The binder covers a patch of a bacterial peptidyl-prolyl cis-trans isomerase where an aromatic pocket lies beside an exposed strand, a short helix and several loops. The binder has 94 residues and meets this surface mainly with its third and fourth helices and its tail.

The target sequence is MAAAPTTEKLPSGVIVEHVTQGTGAQPAADDVVKVNYRGTLPNGTEFDSSAKHGGPATFPLNRVIPCWTQGVQKMKVGGKAKLTCPAATAYGERGVGPIPPNTDLTFEVELVGIVK

The starting design is HLSMKEKEEYIEELANKWLKKAEGFSKQELIDELSIKLREFMISEGYEEEDQEFFVEEFRKELREIEDPKEKAEKFRNGLKMALYAKPLLKGAR

This is the structural model for those sequences.
């Protein structure tokens, strides 16, 4: 019997749906994180993924979009979560490639590790 | 003025050029040259200096652990792709 997913809605409107609860460390905003991720548009089309550029990517958590800064802090290493990002917490009024302005996004994120 | 597709083609051409050249460089020379080229690409993409420094430093760390020059050049391809696709995830990128 599979456990029901744990879902958190943050004050910014970011929704964190834990698909797999991690058992490791929980990152803080000033941590550097290593993640696998897949970003999708509202119609389900993938616009980016870590697989496109050779595997897990490393990001300073306090220098990424607010959706990730807030949402990834709710995860623990080894976990997988679905982040639903209101446009204001993602790319906002800026368009980028296939992402129109003011577009809500979804990210599937696996927290692989925290790097010092 | 380049489209995303034109940037992708540029990245592949640049990466393939360095893949062919990689064995002609010493370990340290190759790390330095690839790091310079990655930073140049990030500058052209509008990265802030602090983000340039962060990602180039992470890239240099990765290359130091790779002995095969062709594998270093493949890591360079992945670095360019990351700089292209992951730019919007950073607060300071345009």
């Amino acid at each position: 019997m599979a456990a029901a997913p744990t879902t958190e809605k943050l004050p910014s409107g970011v929704i964190v749906e834990h698909v797999t609860q991690g058992t490791g460390a929980q990152p803080a905003a000033d941590d550097v994180v290593k993640v696998n991720y897949r970003g999708t548009l509202p119609n389900g089309t993938e616009f980016d993924s870590s697989a496109k550029h050779g595997g897990p990517a490393t990001f300073p958590l306090n220098r990424v979009i607010p959706c990730w800064t807030q949402g990834v802090q709710k995860m623990k290493v080894g976990g997988k979560a679905k982040l639903t990002c209101p446009a204001a917490t993602a790319y906002g009024e800026r368009g980028v490639g296939p992402i129109p302005p003011n577009t809500d996004l979804t990210f599937e994120v696996e927290l692989v590790g925290i790097v010092k | 003025h380049l489209s995303m597709k034109e940037k992708e083609e540029y990245i592949e051409e640049l990466a393939n050029k360095w893949l062919k050249k990689a064995e002609g460089f010493s370990k340290q020379e190759l790390i330095d040259e690839l790091s310079i080229k990655l930073r140049e690409f990030m500058i052209s993409e509008g990265y802030e200096e602090e983000d340039q420094e962060f990602f180039v430093e992470e890239f240099r760390k990765e290359l130091r652990e790779i002995e095969d020059p062709k594998e270093k050049a493949e890591k360079f391809r992945n670095g360019l792709k990351m700089a292209l696709y992951a730019k919007p995830l950073l607060k300071g990128a345009r």

All structures and effects on binding here are computed, and none has been tested by experiment. Each candidate makes one or more swaps in the current lead, initially the starting design, and is compared with it. Swapped residues always belong to the binder.

In the binder's third helix, Phe54 rests on the target's Val32, Thr58, Phe59 and Pro60. Its neighbour Phe55 touches target Phe59, as does Ala86 in the fourth helix. Does Phe54→Leu/Phe55→Tyr/Ala86→Glu compromise predicted binding?

Yes, severely. The model finds no reliable way to place this candidate on the target. A charged glutamate beside an aromatic ring could be costly, as could a smaller side chain at 54, but the swaps cannot be judged separately.

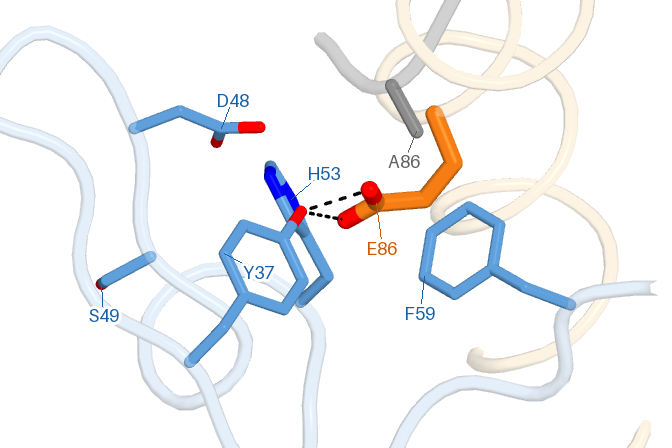
Ala86→Glu near target Tyr37, Asp48, His53 and Phe59, with the old side chain in grey, the new one in orange and target residues in blue. In every panel, a dashed line is a polar contact in that particular model; the discussion ignores those that don't recur across predictions.

After Phe54→Tyr alone, which adds a hydroxyl to the ring lying on target Val32 and Thr58 to Pro60, how well is the binder expected to bind?

Probably far less well than before. No dependable bound structure emerges. The ring may sit too snugly to accept an extra atom, or the hydroxyl may lose water without finding a hydrogen-bond partner.

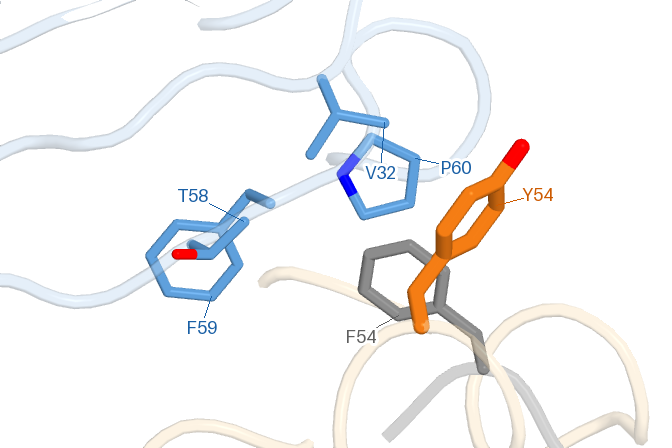
Phe54→Tyr beside target Val32, Thr58, Phe59 and Pro60.

Asp51, in the binder's third helix, forms a salt bridge with target Arg63. Is predicted binding tighter or looser after Asp51→Glu?

Much looser, and the binder's placement becomes uncertain. Glutamate keeps the charge and reaches one carbon further, so negative charge here is evidently not enough. With no trustworthy contacts to inspect, the size of the loss is unexplained.

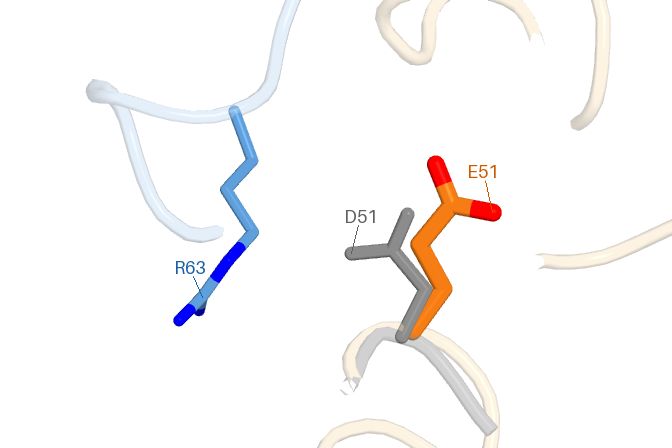
Asp51→Glu beside target Arg63.

In the binder's fourth helix, Asn78 touches target His53 and Gly54. Leu89 sits in the pocket of target Tyr37, Phe59, Trp68 and Phe107, with a backbone hydrogen bond to Ile65. Does Phe54→Leu/Asn78→Asp/Leu89→Phe, which also alters the ring on target Pro60, favour binding or disfavour it?

The prediction strongly disfavours it, offering no convincing complex. Two hydrophobic contacts are reshaped while a charge is added, and any of these changes could be responsible.

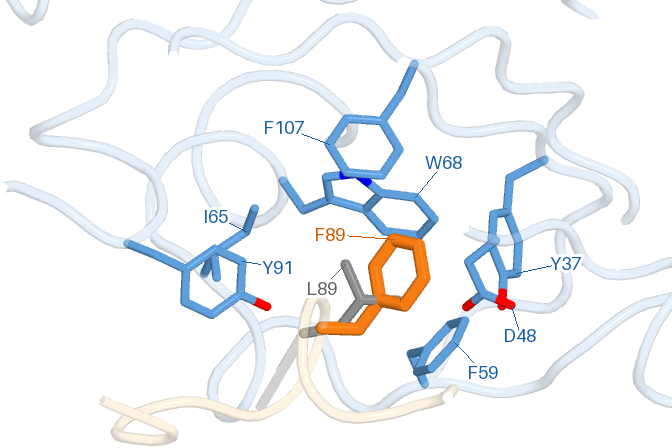
Leu89→Phe among target Tyr37, Phe59, Ile65, Trp68, Tyr91 and Phe107.

The binder's Glu50, in the third helix, lies against target Arg63 and pairs with its charge, while Phe54 covers the strand and Leu89 occupies the pocket. Does Glu50→Lys/Phe54→Val/Leu89→Ala help, hurt or stay neutral?

It is predicted to hurt badly, leaving no credible docking arrangement. Lysine could repel the arginine, and valine and alanine would bury less nonpolar surface. Each is a plausible cost, though none is isolated.

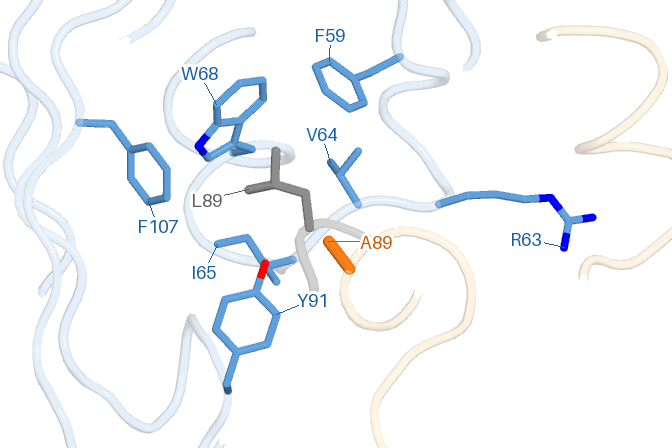
Leu89→Ala among target Phe59, Ile65, Trp68, Tyr91 and Phe107.

The binder's Phe54, Phe55 and Leu89 all touch target Phe59. Does Phe54→Trp/Phe55→Val/Leu89→Phe compromise binding relative to the current lead?

Yes, the predicted loss is large, and again the model cannot settle on a complex. Enlarging two side chains and shrinking another may spoil the fit around that ring. Every candidate so far that replaces Phe54 has fared very poorly, but only the tyrosine was tried alone.

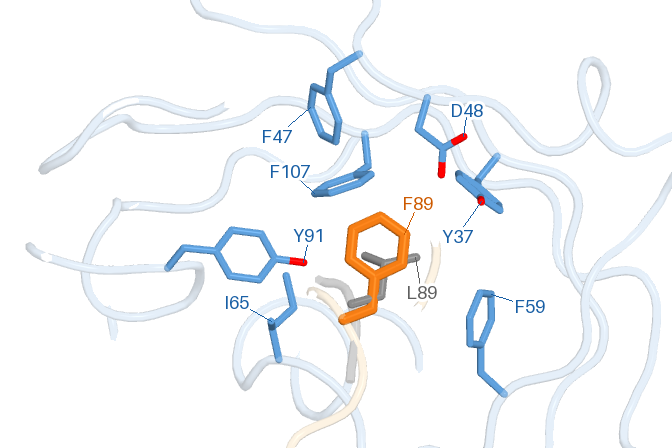
Leu89→Phe among target Tyr37, Phe47, Asp48, Phe59, Tyr91 and Phe107.

Lys81, in the binder's fourth helix, leans on target His53. After Lys81→Tyr, how well is the binder expected to bind?

Probably less well than before. The tyrosine only grazes target Lys52 and His53. A flexible lysine may follow this surface more easily than a rigid ring can. The starting design remains the current lead.

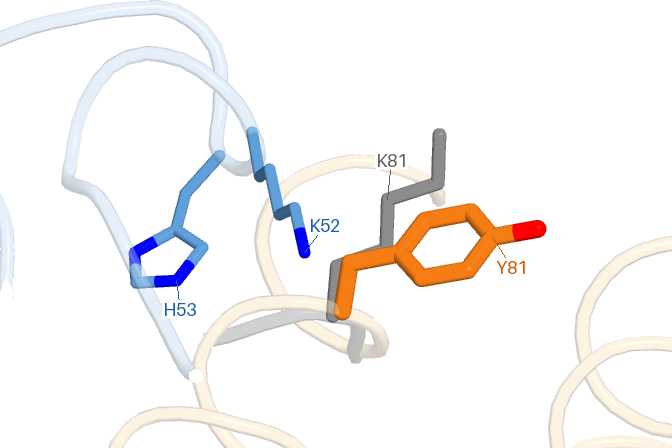
Lys81→Tyr beside target Lys52 and His53.

The binder's Glu58, in the third helix, just brushes target Thr58. In the fourth helix, Met82 touches target His53, and Pro88 meets target Tyr91 and Val96. Is predicted binding tighter or looser after Glu58→Tyr/Met82→Phe/Pro88→Leu?

Tighter, and this candidate becomes the current lead. Tyr58 lies against target Thr58 and hydrogen-bonds to it. Phe82 keeps the His53 contact and also reaches Ala57 and Phe59. Leu88 rests on Val96 and Pro98, with its backbone hydrogen-bonded to target Tyr91. Meanwhile, the binder's Phe54 and Phe55 leave target Phe59, and Phe55 moves onto Pro60. Broader coverage probably explains the gain, but the credit belongs to the swaps as a group.

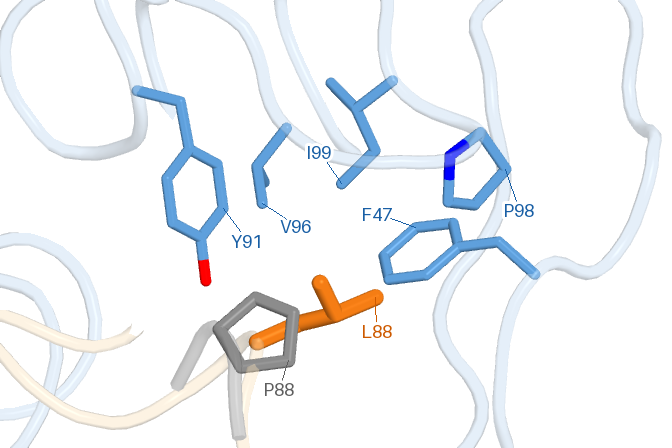
Pro88→Leu near target Phe47, Tyr91, Val96, Pro98 and Ile99.

Lys91, in the binder's tail, runs along target Arg63 and Val64, hydrogen-bonding to the backbones of Asn62 and Arg63. Does Lys91→Trp favour binding or disfavour it?

The prediction disfavours it. Tryptophan makes no lasting contact with the target, and even the backbone pairing disappears. New contacts from binder Tyr58 to target Val115 and from binder Leu88 to target Tyr91 do not compensate. The bulky ring seems to keep the tail from lying along this loop.

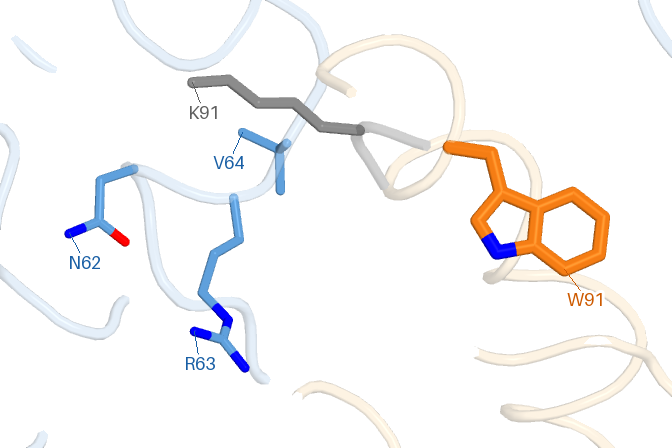
Lys91→Trp near target Asn62, Arg63 and Val64.

Glu48, in the loop before the binder's third helix, forms another salt bridge with target Arg63. How does Glu48→Asp rate: helpful, harmful or neutral?

Neutral, by the model's estimate. The shorter acid still makes the salt bridge, perhaps because a loop can adjust to its reach. The current lead keeps Glu48.

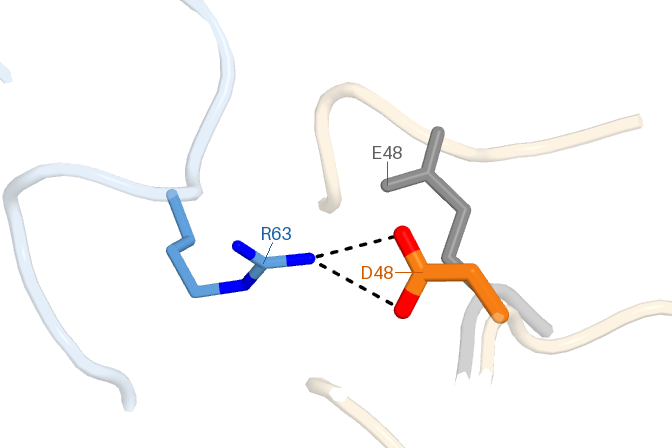
Glu48→Asp beside target Arg63.

Phe55, in the binder's third helix, now rests on target Pro60. Does Phe55→Tyr compromise predicted binding?

No, it is an improvement and is carried forward. Tyr55 lies against target Thr58 and hydrogen-bonds to its backbone, which probably rewards the added hydroxyl. This swap also appeared in the first candidate, but with two others and on the starting design, so that poor result said little about its own worth.

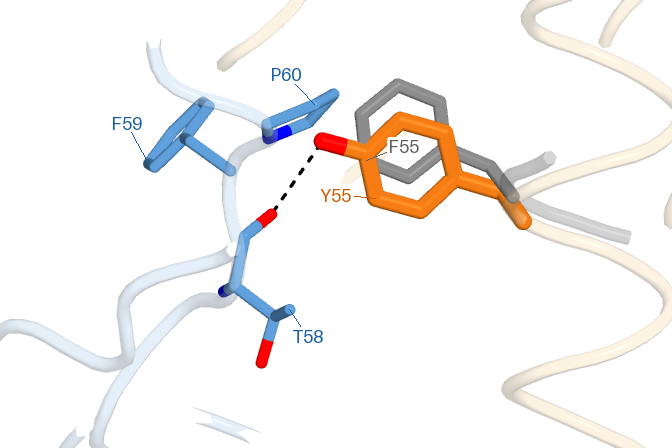
Phe55→Tyr beside target Thr58, Phe59 and Pro60.

The binder's Asp51 still pairs its charge with target Arg63. After Asp51→Leu, how well is the binder expected to bind?

Probably better than before, and the swap joins the current lead. Leu51 presses against Arg63 in place of the salt bridge. In the binder's tail, Leu90 gains a contact with target Phe59 and Lys91 another backbone hydrogen bond to Arg63, while binder Glu50 stops leaning on the arginine but keeps its salt bridge.

Arginine has a nonpolar stem as well as a charged tip. With the binder's Glu48 and Glu50 already serving the tip, covering the stem may be worth more than another acid, a reading consistent with glutamate bringing no benefit at 51.

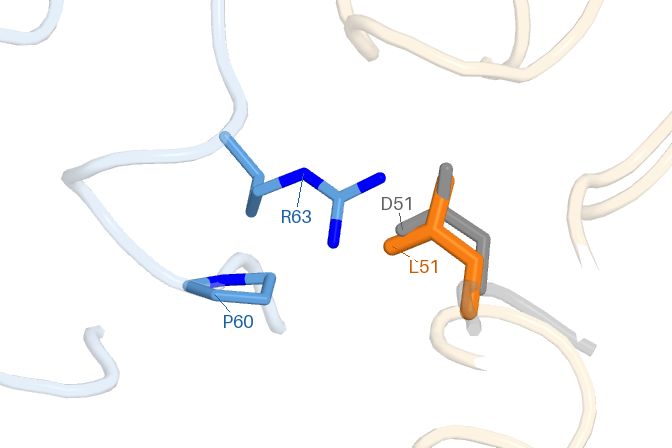
Asp51→Leu near target Pro60 and Arg63.

The binder's Leu51 touches target Arg63, Leu89 fills the aromatic pocket, and Lys91 follows target Arg63 and Val64. Is predicted binding tighter or looser after Leu51→Ile/Leu89→Trp/Lys91→Arg?

Much looser. Ile51 still touches Arg63, and Arg91 keeps the backbone pairing and hydrogen-bonds to the backbone of Val64. Trp89 reaches target Phe47, Asp48, Tyr91 and Ile99, forming new hydrogen bonds, but no longer nestles against Ile65 or Trp68. Binder Tyr85 shifts from target Lys52 to Asp48, and binder Ala86 leaves Phe59. The large ring may seat differently and displace its helix, although the other swaps could contribute.

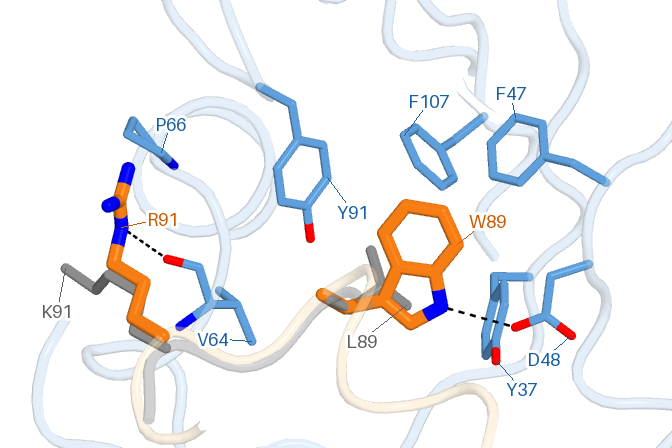
Leu89→Trp/Lys91→Arg near target Tyr37, Phe47, Asp48, Val64, Tyr91 and Phe107.

Does Glu48→Asn, which removes the charge from the binder loop residue paired with target Arg63, favour binding or disfavour it?

Neither, the prediction suggests. Asn48 has no consistent contact with the target, yet the candidate performs about as well. This salt bridge appears dispensable, perhaps because binder Glu50 provides another. The current lead is unchanged.

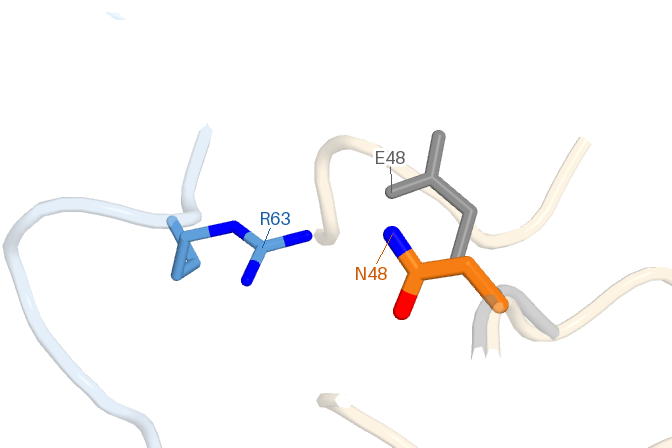
Glu48→Asn near target Arg63.

The binder's Leu89 touches target Tyr37, Phe59, Ile65, Trp68 and Phe107. On its own, does Leu89→Phe help, hurt or stay neutral?

It is predicted to hurt greatly. Phe89 keeps the backbone hydrogen bond to Ile65, but trades side-chain contact with Ile65 and Trp68 for Phe47 and Asp48. Binder Tyr85 again moves from target Lys52 to Asp48. The resemblance to the tryptophan candidate suggests that this pocket, though lined with rings, suits a branched aliphatic side chain better than another ring.

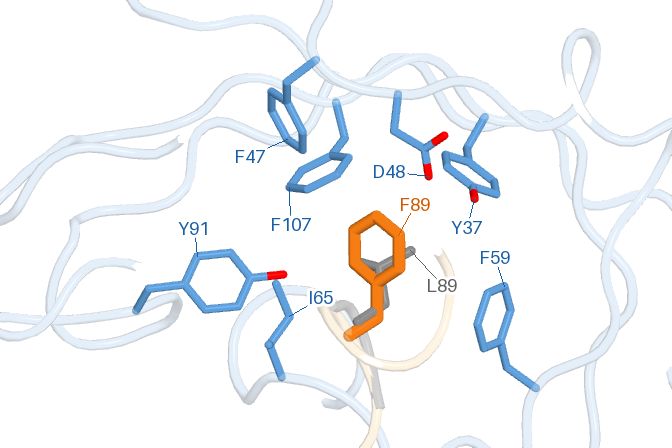
Leu89→Phe among target Tyr37, Phe47, Asp48, Phe59, Ile65 and Phe107.

The binder's Leu51 lies on target Arg63, Tyr85 in the fourth helix on Lys52 and His53, and Leu88 on Val96 and Pro98. Does Leu51→Asp/Tyr85→Asn/Leu88→Tyr compromise predicted binding?

Yes, it does. Asp51 restores its salt bridge, but the tail contacts that arrived with Leu51 vanish, although other backbone hydrogen bonds form. Asn85 touches target Asp48 instead of Lys52 and His53, and Tyr88 spreads along Val96 to Ile99. Undoing the earlier gain at 51 probably accounts for some of the loss, while the separate effects at 85 and 88 remain unknown.

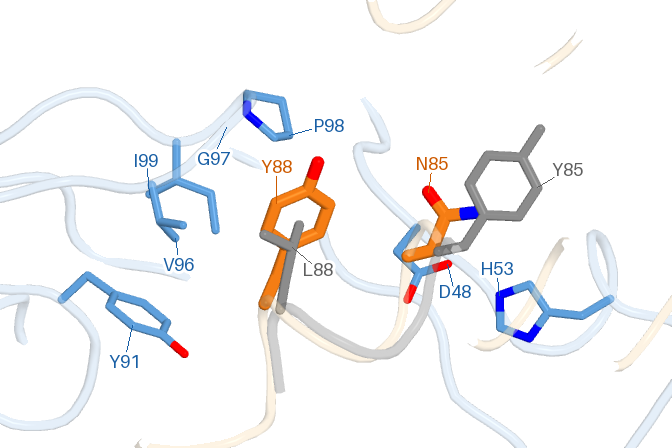
Leu88→Tyr/Tyr85→Asn near target Asp48, His53, Tyr91, Val96, Pro98 and Ile99.

Asn78, in the binder's fourth helix, now touches target His53. After Asn78→Val, how well is the binder expected to bind?

Probably about as well as before. Valine touches target Gly54 instead, apparently exchanging one modest contact for another. The current lead keeps Asn78.

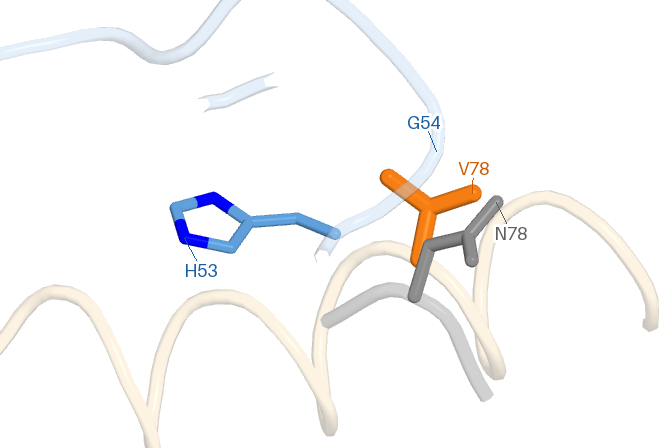
Asn78→Val beside target His53 and Gly54.

The best design overall carries Asp51→Leu/Phe55→Tyr/Glu58→Tyr/Met82→Phe/Pro88→Leu. It is predicted to bind far better than the starting design, and its interface is modelled with confidence.

Its sequence is HLSMKEKEEYIEELANKWLKKAEGFSKQELIDELSIKLREFMISEGYEEELQEFYVEYFRKELREIEDPKEKAEKFRNGLKFALYAKLLLKGAR

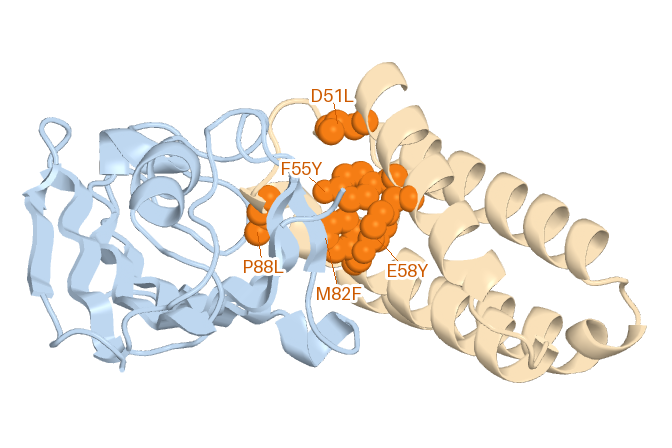
The final complex, with the target in pale blue, the binder in pale orange and side chains that differ from the start as orange spheres.

For this target, the predictions favour leucine at binder position 89 in the aromatic pocket, with its backbone paired to target Ile65. Along the exposed strand, they favour phenylalanine at 54 over target Val32 and Pro60, and tyrosine at 55 bonding to the backbone of target Thr58. Binder Tyr58, Phe82 and Leu88 extend the coverage and are supported as a set. Around target Arg63, the preferred arrangement is nonpolar Leu51, a salt bridge from Glu50, and slender Lys91 with its backbone against the loop. Binder Lys81 and Tyr85 cover target His53, while positions 48 and 78 tolerate the single swaps tried.

The predictions argue against aromatic rings at binder position 89, tyrosine at 54 or 81, tryptophan at 91 and an acid at 51, especially glutamate. They favour side chains shaped to their sites and hydroxyls with a partner, rather than extra bulk or charge for its own sake.